Client: The target is a SAM domain-containing protein from Bdelloidea.

Target sequence: MLTNQPNGSSRTPPESAPSTPSSSESCSESGKDLIKQLTVDDVKNWVGQTRFHDLAETWYQYNVNGKELLEISKTGHLTNGTLILSGYELVQFQVILNRFGFELELE

Starting nanobody, numbered sequentially: EVQLVESGGGVVQPGGSLRLSCVASRITIKGNVMAWYRQTPGNQRDWLATIFSRNVAIYADSVKGRFTVSRDNAKNTVYLQMNSLRPEDTALYYCRDDSHGYWGQGTLVTVSS

Co-folded model of the target and the binder:
């Protein structure tokens, strides 16, 4: 898992266990790793600052966290298959994610 | 009353550095989505950086690699470390609590030779 972060988000976990390659402190996290760390509240609050703000409450009700947000950005669906965005709206959402620096694609 | 108070602005030469602080009172920033914006006269506020509850941070392209946002929950403070400053970074800098919609009053940064 490219080291799933513990739920104690801004609190540092107790001092790290002996490190393994997956616990590297490098600053080279990809945009996919960054987006996956967002909580449901993070997503609601952030989406509310974008042109997709009308969806913030609905996504909150669907418990869209960063992992679901990433899935929506790839497929337009939640992991359970529920369609959220399609066509032009999906493309615009991908543009927004990259503009906010998530850098979901290398190009 | 809830307040976000920015400080640390000032005059600096190109290539210099400043660290801005945003101290919150009457709210706790732990777990909140906090952001920095800047504004030049006659323009809308431009988004610069956001820090999320788990200290994940994202940046506008114009400042990525030069600016770093961080927070200290014990001091109820958000920081913006600004390095390699350029004249176009001259602006009024605002802290915002995106979780609650509060804005600070702004702190002025002037980058000039």
């Amino acid at each position: 898992m490219l080291t799933n972060q513990p739920n104690g988000s801004s609190r540092t976990p107790p001092e790290s266990a002996p490190s393994t390659p997956s616990s590297s402190e490098s600053c080279s996290e990809s945009g996919k790793d960054l987006i996956k760390q967002l909580t449901v509240d993070d997503v609601k609050n952030w989406v509310g600052q974008t042109r997709f703000h009308d969806l913030a409450e609905t996504w909150y009700q669907y418990n869209v966290n960063g992992k679901e947000l990433l899935e929506i950005s790839k497929t337009g669906h939640l992991t359970n298959g529920t369609l959220i965005l399609s066509g032009y709206e999906l493309v615009q959402f991908q543009v927004i994610l990259n503009r906010f620096g998530f850098e979901l694609e290398l190009e | 009353e809830v307040q976000l108070v920015e400080s640390g602005g000032g005059v600096v030469q190109p290539g210099g550095s400043l660290r801005l602080s945003c101290v919150a009172s009457r709210i706790t920033i732990k777990g909140n989505v906090m952001a920095w914006y800047r504004q030049t006269p006659g323009n809308q506020r431009d988004w610069l950086a956001t820090i999320f509850s788990r200290n994940v941070a994202i940046y506008a392209d114009s400042v990525k690699g030069r600016f770093t946002v961080s927070r200290d929950n014990a001091k109820n403070t958000v920081y913006l470390q600004m390095n390699s400053l350029r004249p176009e970074d001259t602006a009024l800098y605002y802290c915002r609590d995106d979780s609650h919609g509060y804005w600070g009053q702004g702190t002025l940064v002037t980058v000039s030779s």

Consultant: Every structure and binding effect here is a computer prediction, not a measurement.

Client: How does Thr28Ser/Ser99Thr compare with the starting nanobody?

Consultant: It ranks worse, so the start remains our reference. In the binder's CDR1, neither residue at 28 has a steady target contact. In CDR3, Thr99 keeps serine's hydrogen bond to target Asn45 and adds some packing against it. These contacts don't explain the decline.

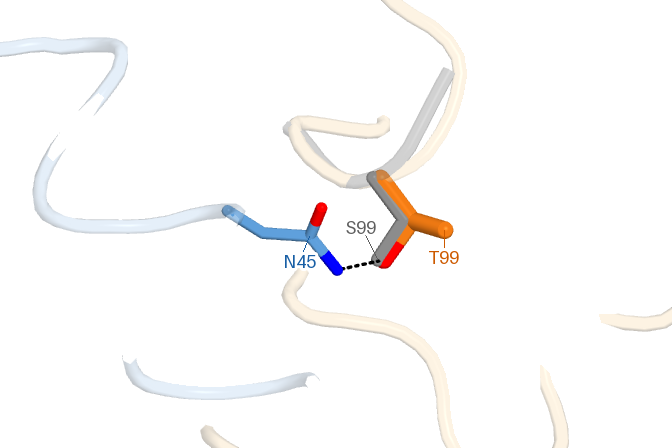
Ser99Thr beside target Asn45, with the old side chain gray, the new one orange and the target blue. Here and below, any dashes link polar atoms that lie close in one sampled model; the discussion ignores those that don't recur across predictions.

Client: What about Lys30Arg/Arg54Ser?

Consultant: Computed binding goes down sharply. Binder Lys30 has no steady partner, while Arg54 in CDR2 rests against target Thr39. A short serine may lose that contact, but the candidate cannot be placed reliably on the target, so its contacts are unknown.

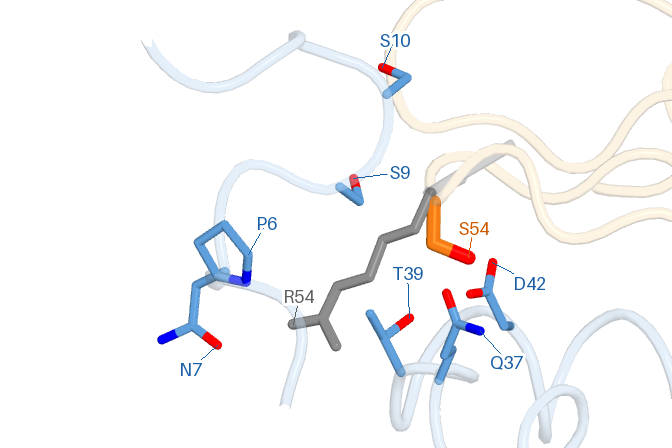
Arg54Ser overlaid on the reference, near target Gln37, Thr39 and Asp42.

Client: And Lys30Gly/Tyr59Glu/Asp98Glu?

Consultant: This ranks far worse. In the reference, binder Tyr59 grazes target Phe100 and Gly101, and binder Asp98 lies against target Gln49. The changes add flexibility at 30, replace a ring with a charge and lengthen an acidic side chain. No dependable complex emerges to show which matters.

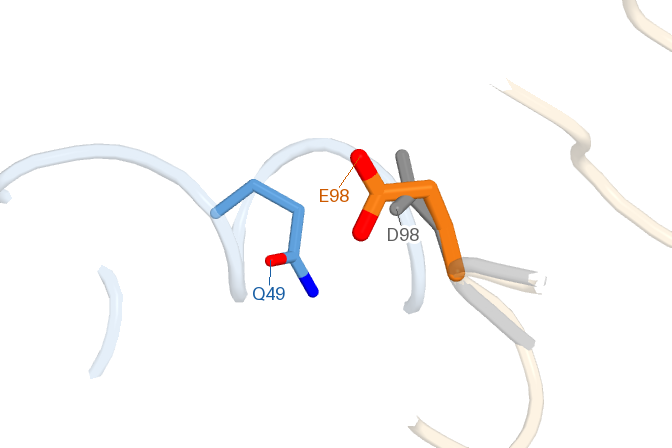
Asp98Glu overlaid on the reference, beside target Gln49.

Client: What does Gly31Asn/Ile58Thr do?

Consultant: The modelled interface improves, and this becomes the reference. Binder Gly31 has no steady contact, whereas Asn31 just reaches target Asp42. Binder Ile58 packs against target Phe100 and Phe102; after a shift in position, Thr58 hydrogen-bonds to the Phe100 backbone and touches Gly101 and Phe102. Threonine offers a hydroxyl that isoleucine lacks, which may help, though neither change is tested alone.

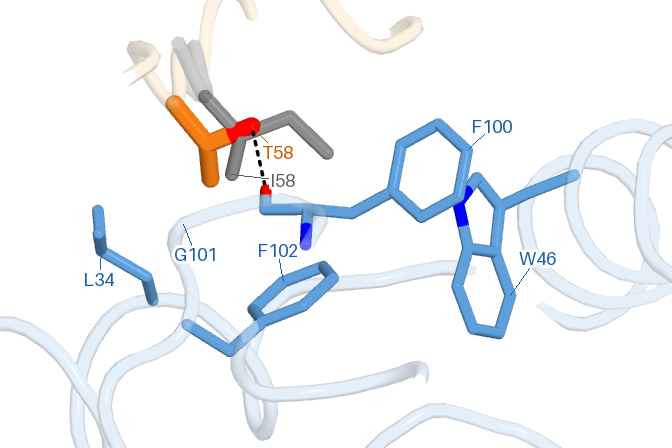
Ile58Thr among target Phe100, Gly101 and Phe102.

Client: From there, how does Val33Met/Arg54Ser fare?

Consultant: It is predicted to impair binding severely. In the reference, binder Val33 in CDR1 sits against target Asp42 and Asn45, while binder Arg54 touches target Thr39 and hydrogen-bonds to the backbone of target Gln37. Lengthening one side chain and shortening the other may upset that fit, but the new arrangement is too uncertain to read.

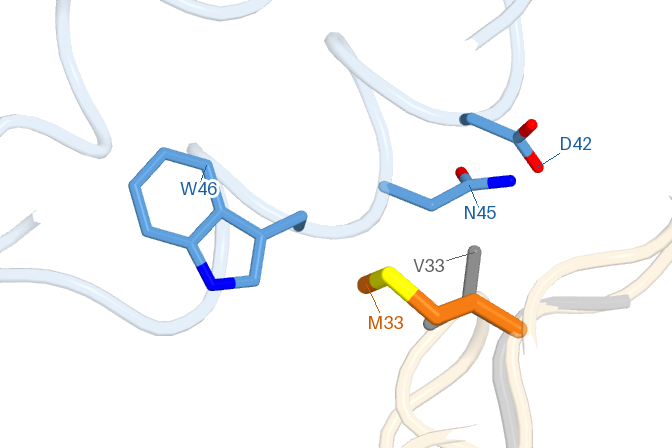
Val33Met overlaid on the reference, near target Asp42, Asn45 and Trp46.

Client: And Val33Met/Ser99Thr?

Consultant: That also ranks far worse. The binder shifts, and its Met33 lies along the target's helical Asn45, Trp46 and Gln49, leaving Asp42. Binder Thr99 keeps the hydrogen bond to Asn45 but loses the packing that serine now has there. Binder Asp98 leaves Gln49, while binder Thr50 and Phe52 gain target Phe100. These trades don't readily explain so large a drop.

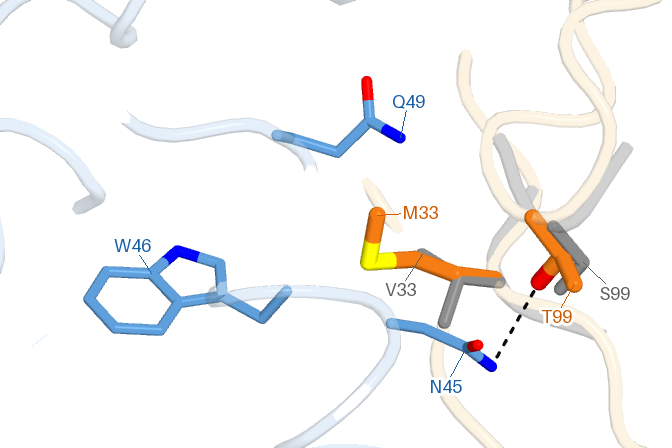
Val33Met/Ser99Thr with target Asn45, Trp46 and Gln49.

Client: What happens with Thr28Ser/Val33Met?

Consultant: Computed binding goes down. Binder position 28 still has no steady partner. Met33 keeps valine's contact with target Asn45 and exchanges Asp42 for Trp46 as the binder shifts. Methionine generally packs well against aromatic rings, but that is apparently not enough here.

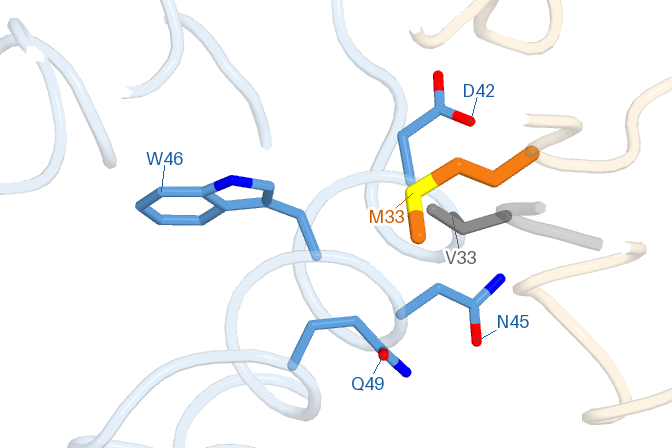
Val33Met with target Asp42, Asn45, Trp46 and Gln49.

Client: How about Val33Met/Arg54Ser/Thr58Phe?

Consultant: It ranks better and becomes the reference. Binder Phe58 gives up threonine's hydrogen bond and settles against target Leu34, Ile35 and Phe102, a hydrophobic patch suited to a ring. Binder Ser54 trades arginine's contacts for backbone and side-chain hydrogen bonds to target Asp42, and Met33 covers target Asn45, Trp46 and Gln49.

The binder shifts, bonding its Asn31 backbone to target Asn45. Its Lys64 loses a salt bridge with target Glu103 and its Arg96 loses a hydrogen bond to target Gln49, but its Asp61 escapes the like charge of Glu103.

Since Val33Met/Arg54Ser alone ranks far worse, Thr58Phe makes the difference in this combination, perhaps by anchoring an orientation in which the other changes fit.

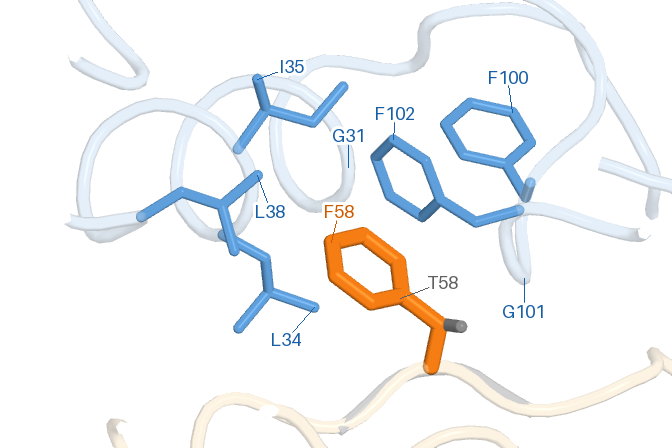
Thr58Phe among target Leu34, Ile35, Leu38 and Phe102.

Client: What comes of Asn32Arg/Ser54Phe/Val56Ile?

Consultant: It is expected to hurt badly. In the reference, binder Asn32 brushes target Asn45, Ser54 bonds to target Asp42, and Val56 nestles against target Leu34, Gln37 and Leu38. Every replacement is larger, and phenylalanine lacks serine's hydroxyl. Crowding or lost bonding is plausible, though there is no trustworthy structure to check.

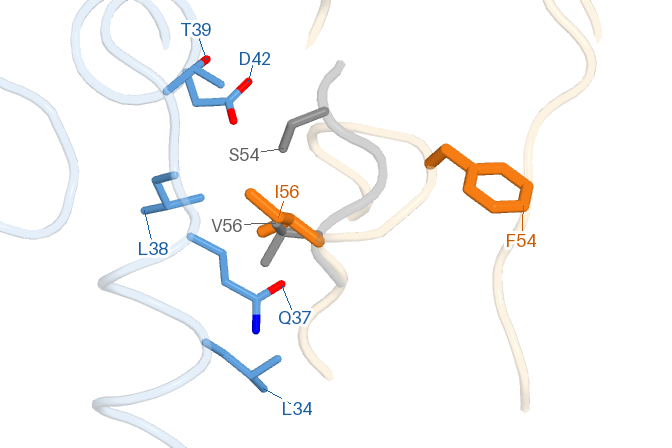
Ser54Phe/Val56Ile overlaid on the reference, near target Leu34, Gln37, Leu38 and Asp42.

Client: And Met33Leu/Phe52Arg?

Consultant: The modelled interface deteriorates greatly. Binder Phe52 normally sits among target Leu38, Asp42, Trp46 and Phe102, with binder Met33 also touching Trp46. Arginine could pair with Asp42, but probably suits the hydrophobic neighbours poorly, and branched leucine is less adaptable than methionine. Both are inferences, as the candidate's placement is unresolved.

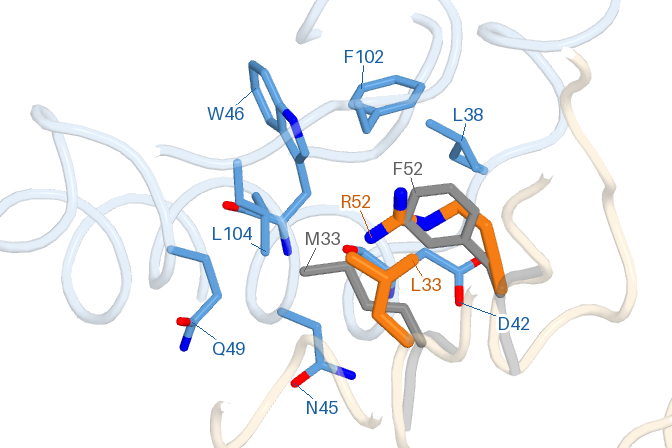
Met33Leu/Phe52Arg overlaid on the reference, near target Leu38, Asp42, Trp46 and Phe102.

Client: How does Asn31Gly/Ser54Thr compare?

Consultant: It ranks far worse, with no reliable docking. Binder Asn31 bonds to target Asn45 through its backbone, which glycine retains but may loosen. Threonine keeps the hydroxyl that binder Ser54 offers target Asp42, yet its extra methyl may disturb the geometry. Either could be responsible.

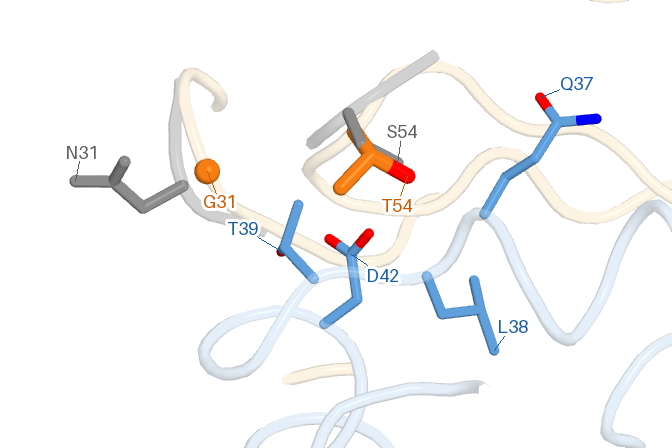
Asn31Gly/Ser54Thr overlaid on the reference, near target Gln37, Thr39 and Asp42.

Client: What about Asn32Asp/Ser99Thr?

Consultant: Computed binding goes up, making this the reference. Binder Asp32, like asparagine, only brushes target Asn45. Thr99 retains the backbone hydrogen bond to target Gln49 and adds packing against Asn45, while a shift brings binder Arg96 against target Leu106. The added packing may help, but Ser99Thr also appears in candidates that rank worse, so any benefit probably depends on its surroundings, and Asp32 may contribute.

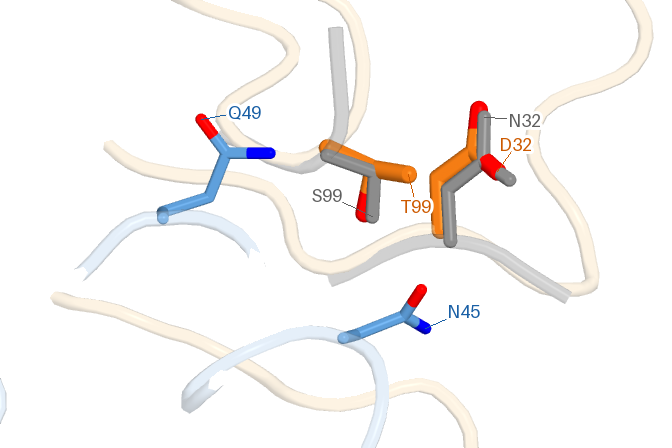
Asn32Asp/Ser99Thr with target Asn45 and Gln49.

Client: And Asp32Asn/Ser54Asn/Tyr59Pro?

Consultant: Predicted binding falls steeply. Binder position 32 makes only a glancing contact, and Tyr59 now has no steady one, though proline could distort the backbone beside Phe58. Asparagine at 54 may be too long to reproduce serine's bonds to target Asp42. The modelled complex is too uncertain to decide.

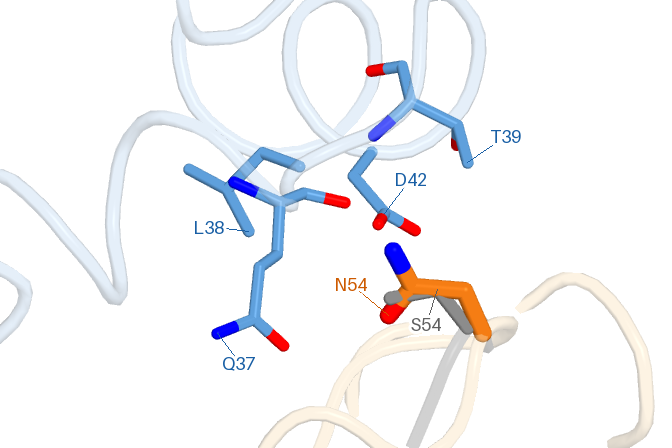
Ser54Asn overlaid on the reference, near target Gln37, Thr39 and Asp42.

Client: What does Phe52Tyr/Phe58Ile/Asp98Asn do?

Consultant: It is predicted to impair binding. Binder Tyr52 keeps most of phenylalanine's partners but swaps target Phe102 for Phe100. Ile58 leaves the hydrophobic patch for target Phe100 and Gly101, and Asn98 exchanges target Leu104 for a backbone hydrogen bond to Gln49. The shifted binder gains contacts elsewhere, but its Met33 loses target Trp46 and its Trp103 loses target Leu106. The gains seem not to repay the lost hydrophobic packing.

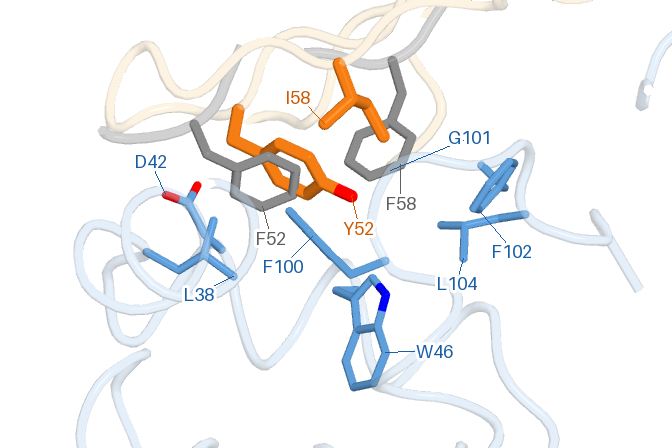
Phe52Tyr/Phe58Ile among target Leu38, Trp46, Phe100 and Phe102.

Client: How about Ser53Glu/Phe58Trp/Tyr59His?

Consultant: This ranks far worse and cannot be positioned with confidence. Binder Ser53 hydrogen-bonds to target Asp42, so glutamate would put an acid beside an acid. Tryptophan may also be too bulky for the patch that binder Phe58 occupies. Tyr59 has no steady contact to lose, though its change cannot be ruled out.

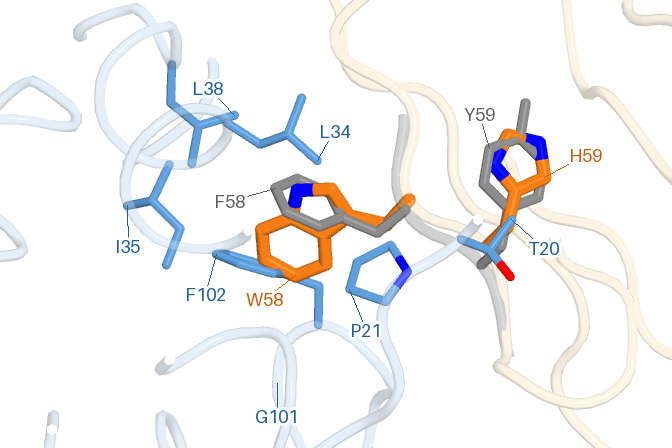
Phe58Trp/Tyr59His overlaid on the reference, near target Leu34, Ile35 and Phe102.

Client: And Ser54Leu/Thr99Lys?

Consultant: The modelled interface deteriorates sharply, and the binder sits differently. Its Leu54 merely grazes target Gln37, without serine's bonds to Asp42. Its Lys99 still touches target Asn45 but loses the backbone bond to Gln49. Losing these polar anchors probably contributes.

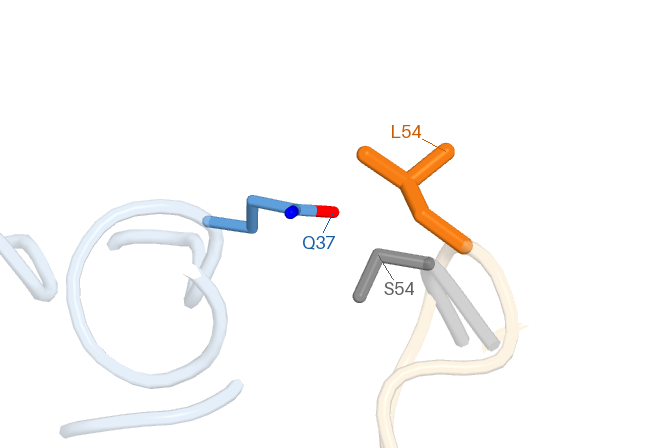
Ser54Leu beside target Gln37.

Client: What happens with Ser53Ala/Asn55Gly/Val56Ile?

Consultant: It ranks worse. Binder Ala53 keeps the backbone bond to target Asp42 but has no hydroxyl for the side-chain bond. Position 55 has no steady contact either way, and Ile56 keeps valine's partners. As the binder shifts, its Asp98 gains a backbone bond to target Gln49, while its Trp47, Phe52 and Arg96 lose target Glu103, Phe102 and Leu106 respectively. The missing hydroxyl is a plausible cause, but is not isolated.

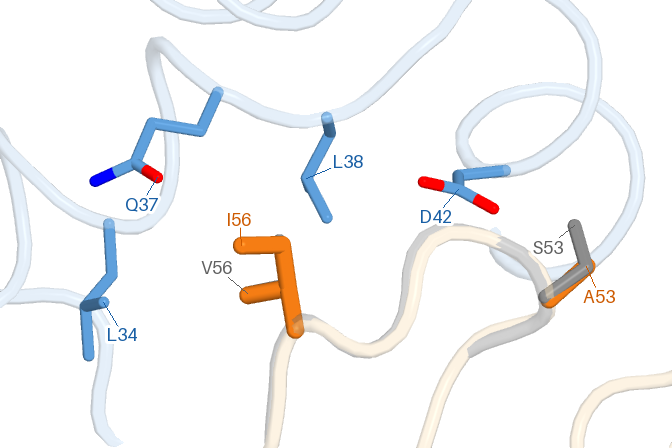
Ser53Ala/Val56Ile with target Leu34, Gln37, Leu38 and Asp42.

Client: Which design is best overall?

Consultant: The one carrying Gly31Asn/Asn32Asp/Val33Met/Arg54Ser/Ile58Phe/Ser99Thr. It ranks far better than the start, and its interface is predicted with confidence.

Its sequence is: EVQLVESGGGVVQPGGSLRLSCVASRITIKNDMMAWYRQTPGNQRDWLATIFSSNVAFYADSVKGRFTVSRDNAKNTVYLQMNSLRPEDTALYYCRDDTHGYWGQGTLVTVSS

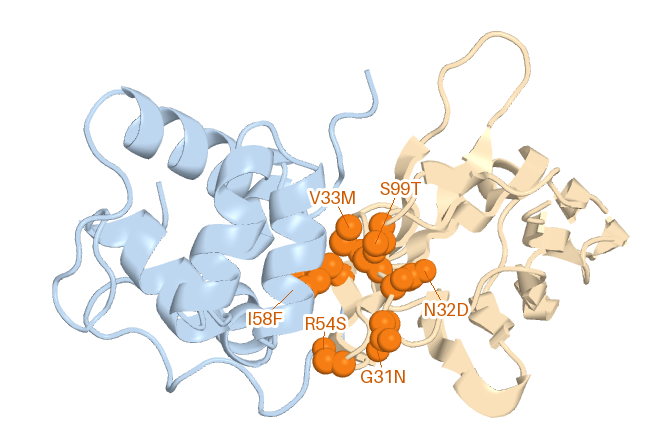
The whole final complex, with the target pale blue, the binder pale orange and side chains that differ from the start as orange spheres.

Client: So what does this target want from a binder?

Consultant: The predictions favor a CDR2 that combines hydrophobic packing with small hydrogen-bond donors. Binder Phe52 meets target Leu38, Trp46 and Phe102, Phe58 covers target Leu34, Ile35 and Phe102, and Val56 packs alongside. Serines at 53 and 54 hold target Asp42 through both backbone and hydroxyl.

Along the target's Asn45, Trp46 and Gln49, they favor a flexible, nonpolar Met33, provided Ser54 and Phe58 accompany it, with backbone bonds from binder Asn31 and Thr99. The target's loop residues Leu104 and Leu106 add packing against binder Asp98, Arg96, Tyr37 and Trp103.

They argue against charge at binder 52 or 53, losing the hydroxyl at 53, enlarging Ser54, or replacing Phe58 once this arrangement is in place. Those warnings come from combined changes, so they are inferences, and each side chain is best judged together with its neighbours.